The target is a Type 11 methyltransferase.

Target sequence: MMKALLLRMFGRPQGALGRLGGHIMARTNAELGVWTSGVLELAPTDRVLEIGFGPGVIVAHMSKLVPAGRVSGIDASPVMVEQARVRNSAAIRSGRVELKQGVAASLPFDDGAFDKVLAINSMQVWPDAMAGLREIRRVMKPGARIALGFTPYSGRSKAGLSETLAAAAFTDARTVDHAAKGFCVLATKPQDG

Starting minibinder sequence: SEEEARETKDKVLDAGENGSPEQQAFYNRAMKYAKEFAAERNGGSDAPPTDEDLLEFLKDLLS

This is the structural model for those sequences.
């Protein structure tokens, strides 16, 4: 995402400008994730899932917010899984954090396992967004909430996101904006399903 | 290198002065982080970040 924006803005940025761009993207993603976790209103006992956790900064943040709960995460990149496990090593040893390699369309978790689900700049890279959303819905408890966050640099517009979540059988889909960080789409798994 | 940091500073400042809206947004983010870097070294301030703040941030980032 940031690479495409840098190409558009500066042509082929090399060396230092590319490194600055990477730094900006990493900080922007983390800032959005912290904000989005606040939108979800985590309770201290929540079981929380992050899809596409990257280097595990948001996992670490949320694990402090759910001291009587648990944070699970999945990421397709083995490099990211390794980095995130190092960052979260103490919480993993204590059983409060669980990080696995995998994809959104085939989640290695039981039905109804999670109270909250978060994904930052993630859905646009899933090969099949609907398959991913259906798997996420499966592992959510009835009444649980999901937040999908997108930075301004993601290339993703708000258009159609609420409809996509409704097509995946979520309810009350709505956008929440942050002027500087981007936006998220918040939705609920129905109580009866 | 310091020379690489100075070249990058000039590109960032040019993006802020002469750039497209997207380039100006990139500049604003770079200056925000330069201000945060300066605040860690010199204490917090409401003053806008300076070209020197940006240079020092870039020297640190690229070292």
């Amino acid at each position: 995402m940031m690479k495409a924006l840098l190409l558009r803005m500066f042509g082929r940025p090399q060396g230092a400008l590319g490194r600055l761009g990477g730094h900006i993207m990493a900080r922007t993603n983390a800032e959005l994730g912290v904000w989005t976790s606040g939108v979800l209103e985590l309770a201290p006992t929540d079981r929380v899932l992050e899809i596409g956790f990257g280097p595990g900064v948001i996992v670490a943040h949320m694990s402090k917010l759910v001291p009587a709960g648990r944070v699970s995460g999945i990421d397709a990149s083995p490099v990211m899984v390794e980095q995130a496990r190092v960052r979260n090593s103490a919480a993993i040893r204590s059983g409060r954090v669980e990080l696995k390699q995998g994809v959104a369309a085939s989640l290695p978790f039981d039905d109804g396992a999670f109270d909250k689900v978060l994904a930052i700049n993630s859905m646009q890279v899933w090969p099949d967004a609907m398959a991913g959303l259906r798997e996420i819905r499966r592992v959510m408890k009835p009444g649980a909430r999901i937040a999908l966050g997108f930075t301004p640099y993601s290339g993703r517009s708000k258009a159609g996101l609420s409809e996509t979540l409704a097509a995946a059988a979520f309810t009350d889909a709505r956008t929440v904006d942050h002027a500087a960080k981007g936006f998220c789409v918040l939705a609920t798994k129905p109580q009866d399903g | 290198s310091e020379e690489e940091a100075r070249e990058t500073k000039d590109k960032v400042l040019d993006a802020g002065e002469n750039g497209s809206p997207e380039q100006q947004a990139f500049y604003n983010r770079a200056m925000k982080y330069a201000k945060e870097f300066a605040a860690e070294r010199n204490g917090g301030s409401d003053a806008p970040p300076t070209d020197e703040d940006l240079l020092e941030f870039l020297k640190d980032l690229l070292s």

Every structure and binding effect described here is a model's prediction, with no experimental measurement behind it.

## Candidate 1: position 12

The predicted effect of V12->H on binding is negative. In the starting design, V12 sits on the binder's first helix and just grazes the target's L20. With histidine there, the binder cannot be placed reliably. A larger, more polar side chain may fit poorly beside that leucine. The starting sequence remains the working design.

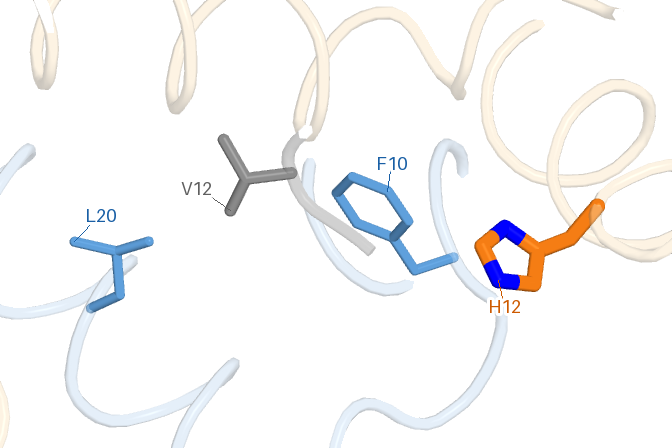
V12->H laid onto the earlier pose, with the old side chain gray, the new one orange and target residues F10 and L20 blue. Only one of the repeated predictions is pictured each time, with dashes for its possible hydrogen bonds; the text goes by what most predictions agree on, which may be fewer bonds.

## Candidate 2: positions 23 and 33

With Q23->W/Y33->H, this binder is expected to grip the target worse. On its second helix, Q23 hydrogen-bonds to the backbone of target M9 and rests against M9 and F10, while Y33 lies against target I24 and R27. Tryptophan cannot reproduce glutamine's amide, and histidine offers less surface than tyrosine. Either could matter, but the new pose is uncertain. Neither swap is kept.

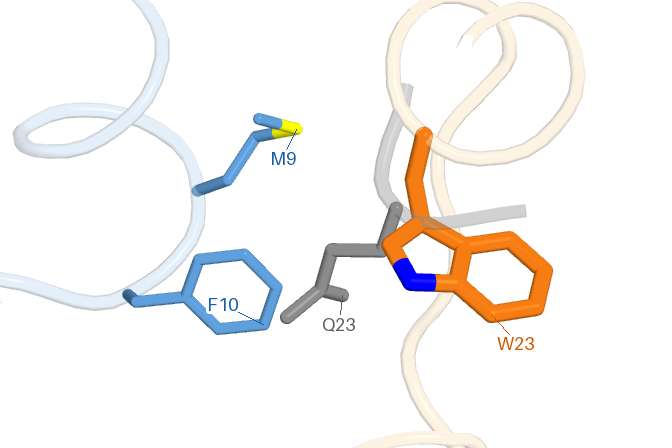
Q23->W laid onto the earlier pose, beside target M9 and F10.

## Candidate 3: position 61

L61->V: a better binder, by prediction. On the third helix, valine keeps leucine's contacts with target L20 and H23. The backbone hydrogen bond to target R19 passes from binder position 61 to L62, and binder E4 gains a salt bridge to the same arginine, although binder T8 leaves target A16 and L17. The shorter side chain may let the helix end settle more comfortably. V61 joins the working design.

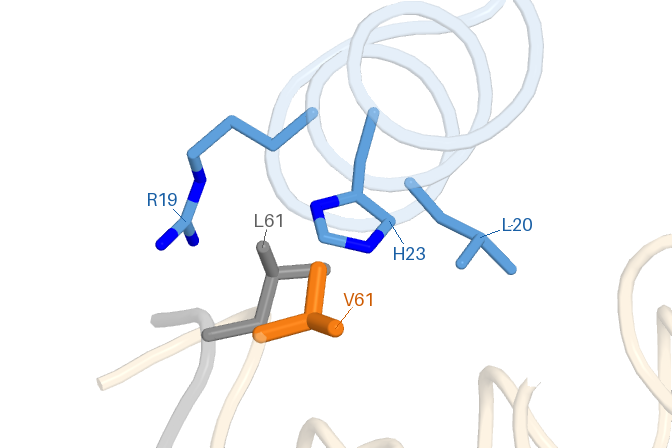
L61->V with target R19, L20 and H23.

## Candidate 4: positions 22 and 62

Swap in E22->M/L62->Y, and the modelled binder binds the target as before. On the second helix, methionine still touches target R8 and M9 but gives up glutamate's salt bridge to R8. Tyrosine keeps leucine's contacts with target A16 and R19, trading a backbone hydrogen bond to R19 for a bond to the A16 backbone. Binder V61 also loses target L20. Gains and losses may cancel, and the working design stands.

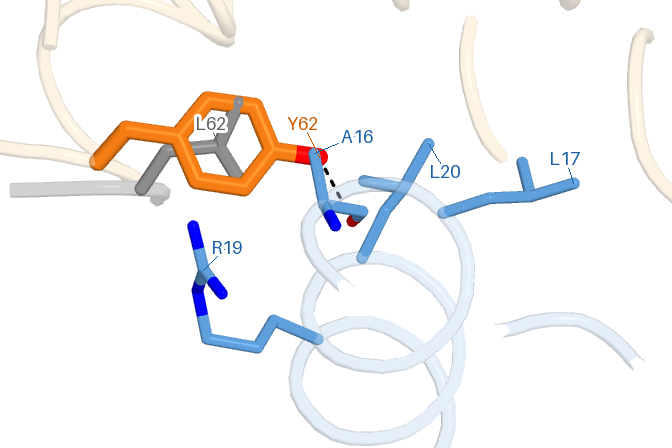
L62->Y near target A16, L17, R19 and L20, with the old binder laid onto the new pose.

## Candidate 5: positions 23 and 62

The computed effect of Q23->Y/L62->R on binding is strongly negative, and no trustworthy pose emerges. Tyrosine removes the amide that bonds to the target's M9 backbone, while arginine puts a positive charge where leucine lay against target R19. Both are plausible causes, and both are dropped.

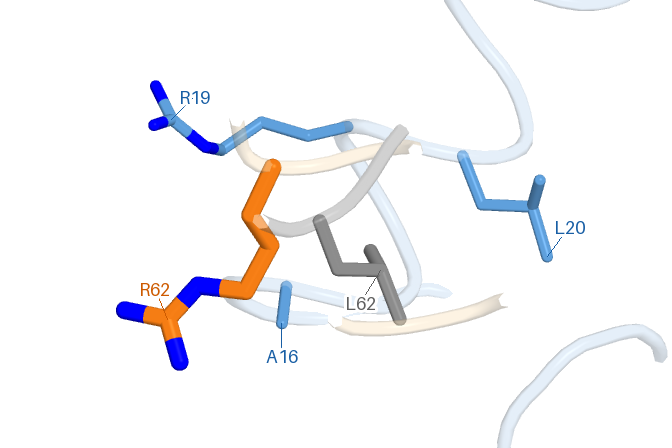
L62->R with target A16, R19 and L20.

## Candidate 6: positions 29 and 32

With R29->D/K32->E, this binder is predicted to grip the target far better. Both second-helix residues start out positive and form salt bridges with target E31. Once negative, both pair with target K181 instead. D29 keeps arginine's contact with target T28, loses I24 and adds a hydrogen bond to Y153. Nearby, binder A25 now meets target P152 and bonds to Y153 through its backbone.

Engaging K181 and Y153 appears to outweigh having binder E32 near the like-charged target E31. Both swaps enter the working design, sharing the credit.

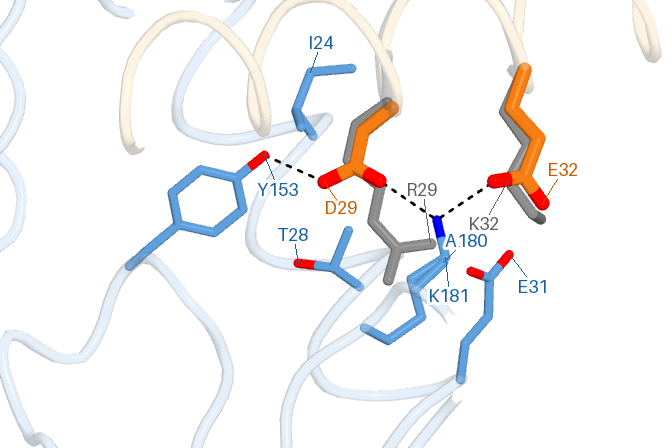
R29->D/K32->E among target T28, E31, Y153 and K181.

## Candidate 7: positions 29 and 62

D29->K/L62->M: a far worse binder in the model. Lysine still touches target T28 and finds the backbone of A180, but loses aspartate's links to Y153 and K181. Methionine keeps target A16 and lets go of R19. A positive charge near K181 is a likely culprit, though either swap could contribute. Neither carries forward.

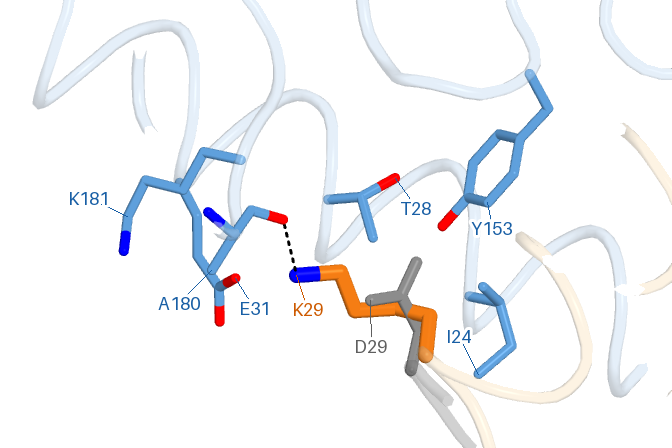
D29->K with target T28, Y153, A180 and K181.

## Candidate 8: position 11

Carrying K11->A, the binder is expected to bind the target about as readily as before. This first-helix lysine only brushes target L17, and alanine makes similarly faint contact with target F10 and L17. The position seems peripheral, and the working design keeps K11.

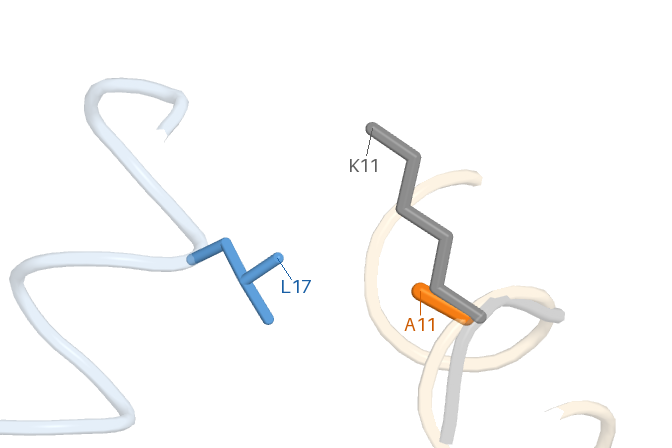
K11->A beside target L17.

## Candidate 9: position 58

The modelled effect of L58->I on binding is positive. Both side chains reach from the third helix to target L20. Elsewhere, binder D29 and Y33 gain hydrogen bonds to target T28 and binder T8 regains target L17, while binder E4 loses target A16 and R19. Isoleucine branches closer to the backbone, which may subtly reseat the helices. I58 joins the working design.

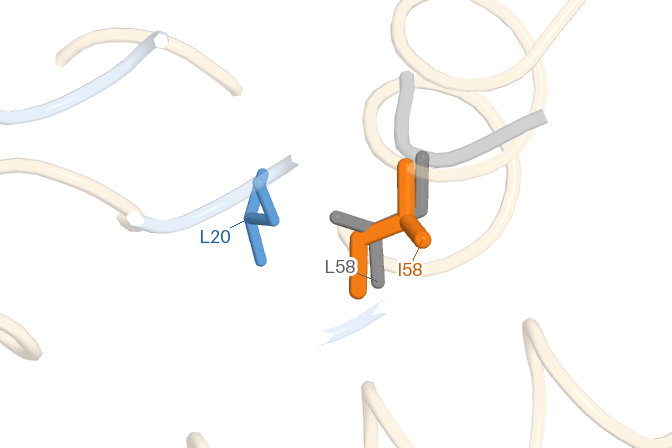
L58->I against target L20.

## Candidate 10: position 29

With D29->R, this binder grips the target worse in the prediction. Aspartate hydrogen-bonds to target T28 and Y153 and pairs with K181. Arginine exchanges these for a salt bridge to target E31, and brings its positive charge close to K181. Since this swap comes alone, it supports a real role for aspartate in candidate 6. D29 stays.

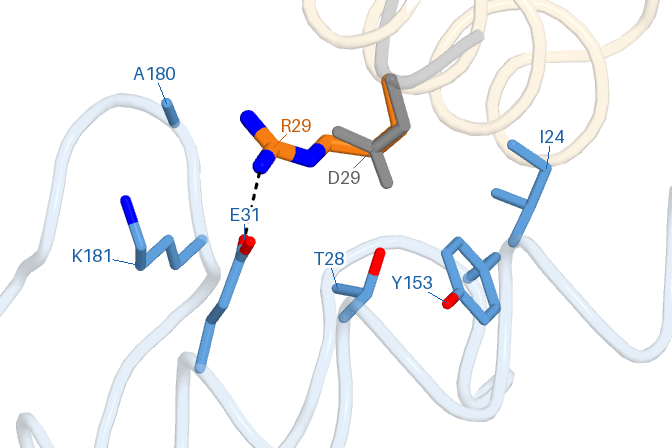
D29->R with target T28, E31, Y153 and K181.

## Candidate 11: position 26

F26->N: a much worse predicted binder. From the second helix, phenylalanine nestles among target M9, F10, L20, G21, I24 and Y153. Small, polar asparagine probably cannot fill that largely hydrophobic hollow, and the model finds no convincing way to dock this candidate. F26 stays.

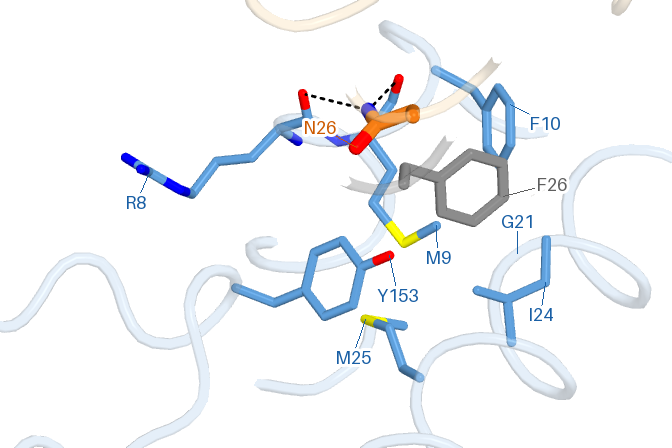
F26->N amid target M9, F10, G21, I24 and Y153.

## Candidate 12: position 62

Make the swap L62->F, and the modelled binder binds the target less readily. The ring still touches target A16 and R19, but the backbone hydrogen bond to R19 disappears, and binder F26 loses target M9. New contacts from binder E4 to target R19 and binder F57 to target H23 apparently fail to compensate. Tyrosine lost the same bond in candidate 4, but formed another and came with a second swap. L62 stays.

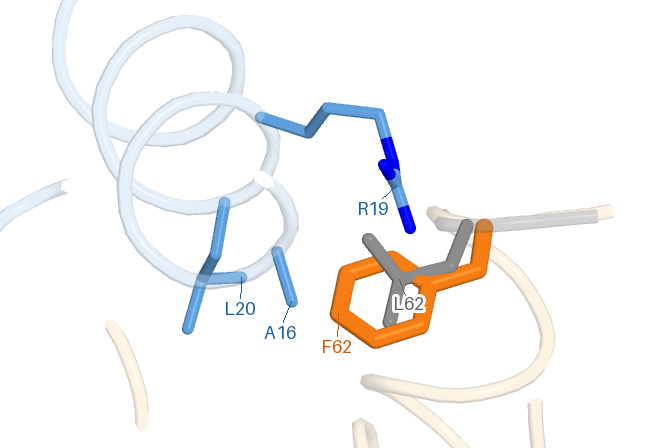
L62->F beside target A16, R19 and L20.

## Candidate 13: positions 29 and 57

The predicted effect of D29->T/F57->I on binding is sharply negative. Threonine touches target T28 and Y153 without aspartate's hydrogen bonds, and has no charge to offer K181. On the third helix, isoleucine hardly reaches target I24, which phenylalanine lay against. Binder F26 also loses target L20 and Y153. The blame cannot be divided between the swaps, and both are set aside.

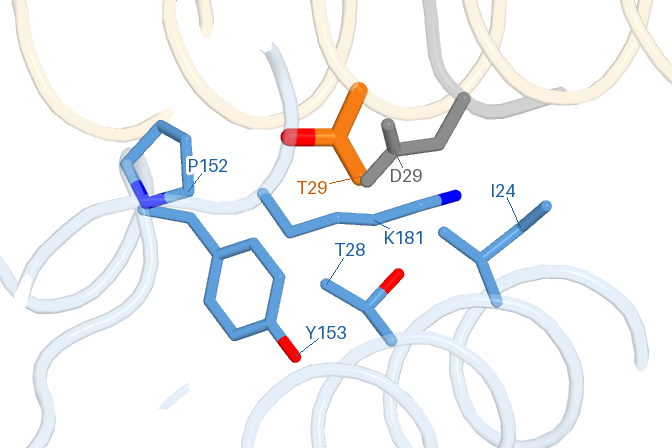
D29->T with target T28, P152, Y153 and K181.

## Candidate 14: position 15

With A15->L, this binder is computed to grip the target about the same. Alanine on the first helix already meets target F10, and leucine reaches no new partner. Binder A25 loses its backbone bond to target Y153 at no clear net cost. The working design keeps A15.

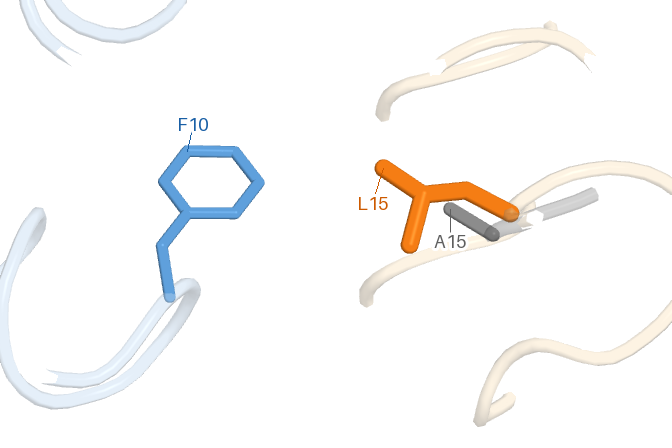
A15->L next to target F10.

## Candidate 15: position 32

E32->F: a far worse binder, according to the model. Phenylalanine removes the like-charge pairing with target E31, but it also loses the salt bridge to target K181, which it only skims. Binder A25 slips away from target P152 as well. The bridge seems worth much more than the repulsion costs, so E32 stays.

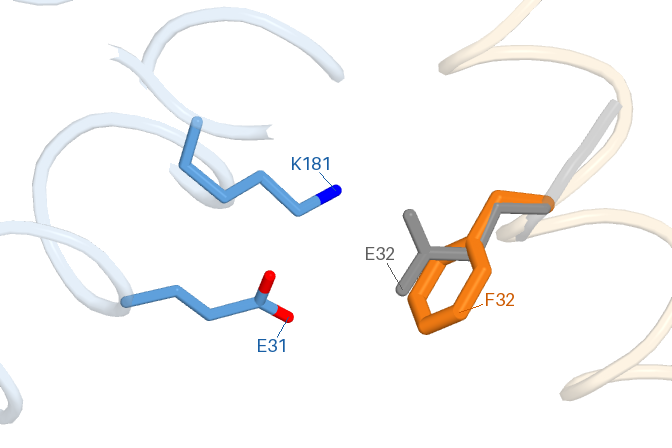
E32->F with target E31 and K181.

## Candidate 16: positions 26 and 61

Given F26->W/V61->A, the binder is predicted to bind the target less readily. Tryptophan keeps all of phenylalanine's partners, adds target M25 and hydrogen-bonds to the backbone of G21. Alanine holds on to target H23 but loses L20. Binder A15 also leaves target F10, and binder A25 loses its bond to target Y153. The larger ring may displace its neighbours, or alanine may be too short. Neither swap is kept.

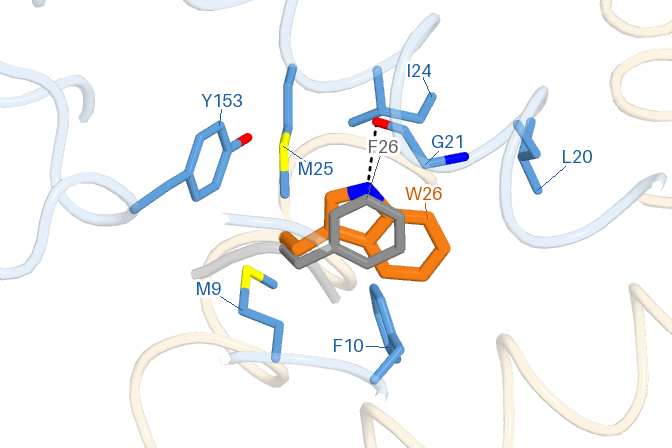
F26->W among target M9, F10, G21, I24, M25 and Y153.

## What this target wants

The best design is candidate 9, which carries R29->D/K32->E/L58->I/L61->V. It is predicted to bind far better than the start, with a confidently modelled interface.

Final sequence: SEEEARETKDKVLDAGENGSPEQQAFYNDAMEYAKEFAAERNGGSDAPPTDEDLLEFIKDVLS

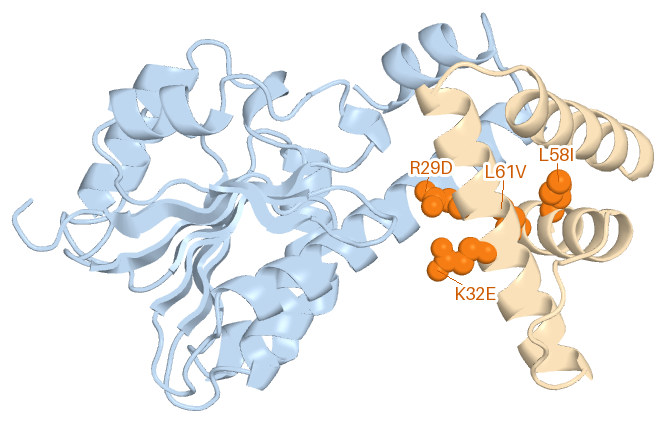
The whole final complex, with the target pale blue, the binder pale orange and side chains that differ from the start as orange spheres.

The predictions favor an interface built around the binder's second helix. Phenylalanine at 26 fills the hydrophobic hollow around target F10, L20 and I24. Aspartate at 29 and glutamate at 32 pair with target K181, and the aspartate also bonds to target T28 and Y153. Binder Q23 and Y33 add hydrogen bonds and look worth keeping, though they were only changed in paired swaps.

On the third helix, the predictions favor branched aliphatic side chains: isoleucine at 58 and valine at 61 against target L20, and leucine at 62 against target A16 and R19. First-helix positions 11 and 15 tolerate the swaps tried.

They argue against a positive charge at binder position 29, a small polar residue at 26, histidine at 12, and phenylalanine at 32 or 62. Where the binder can reach either target E31 or K181, they favor acidic side chains that pair with the lysine.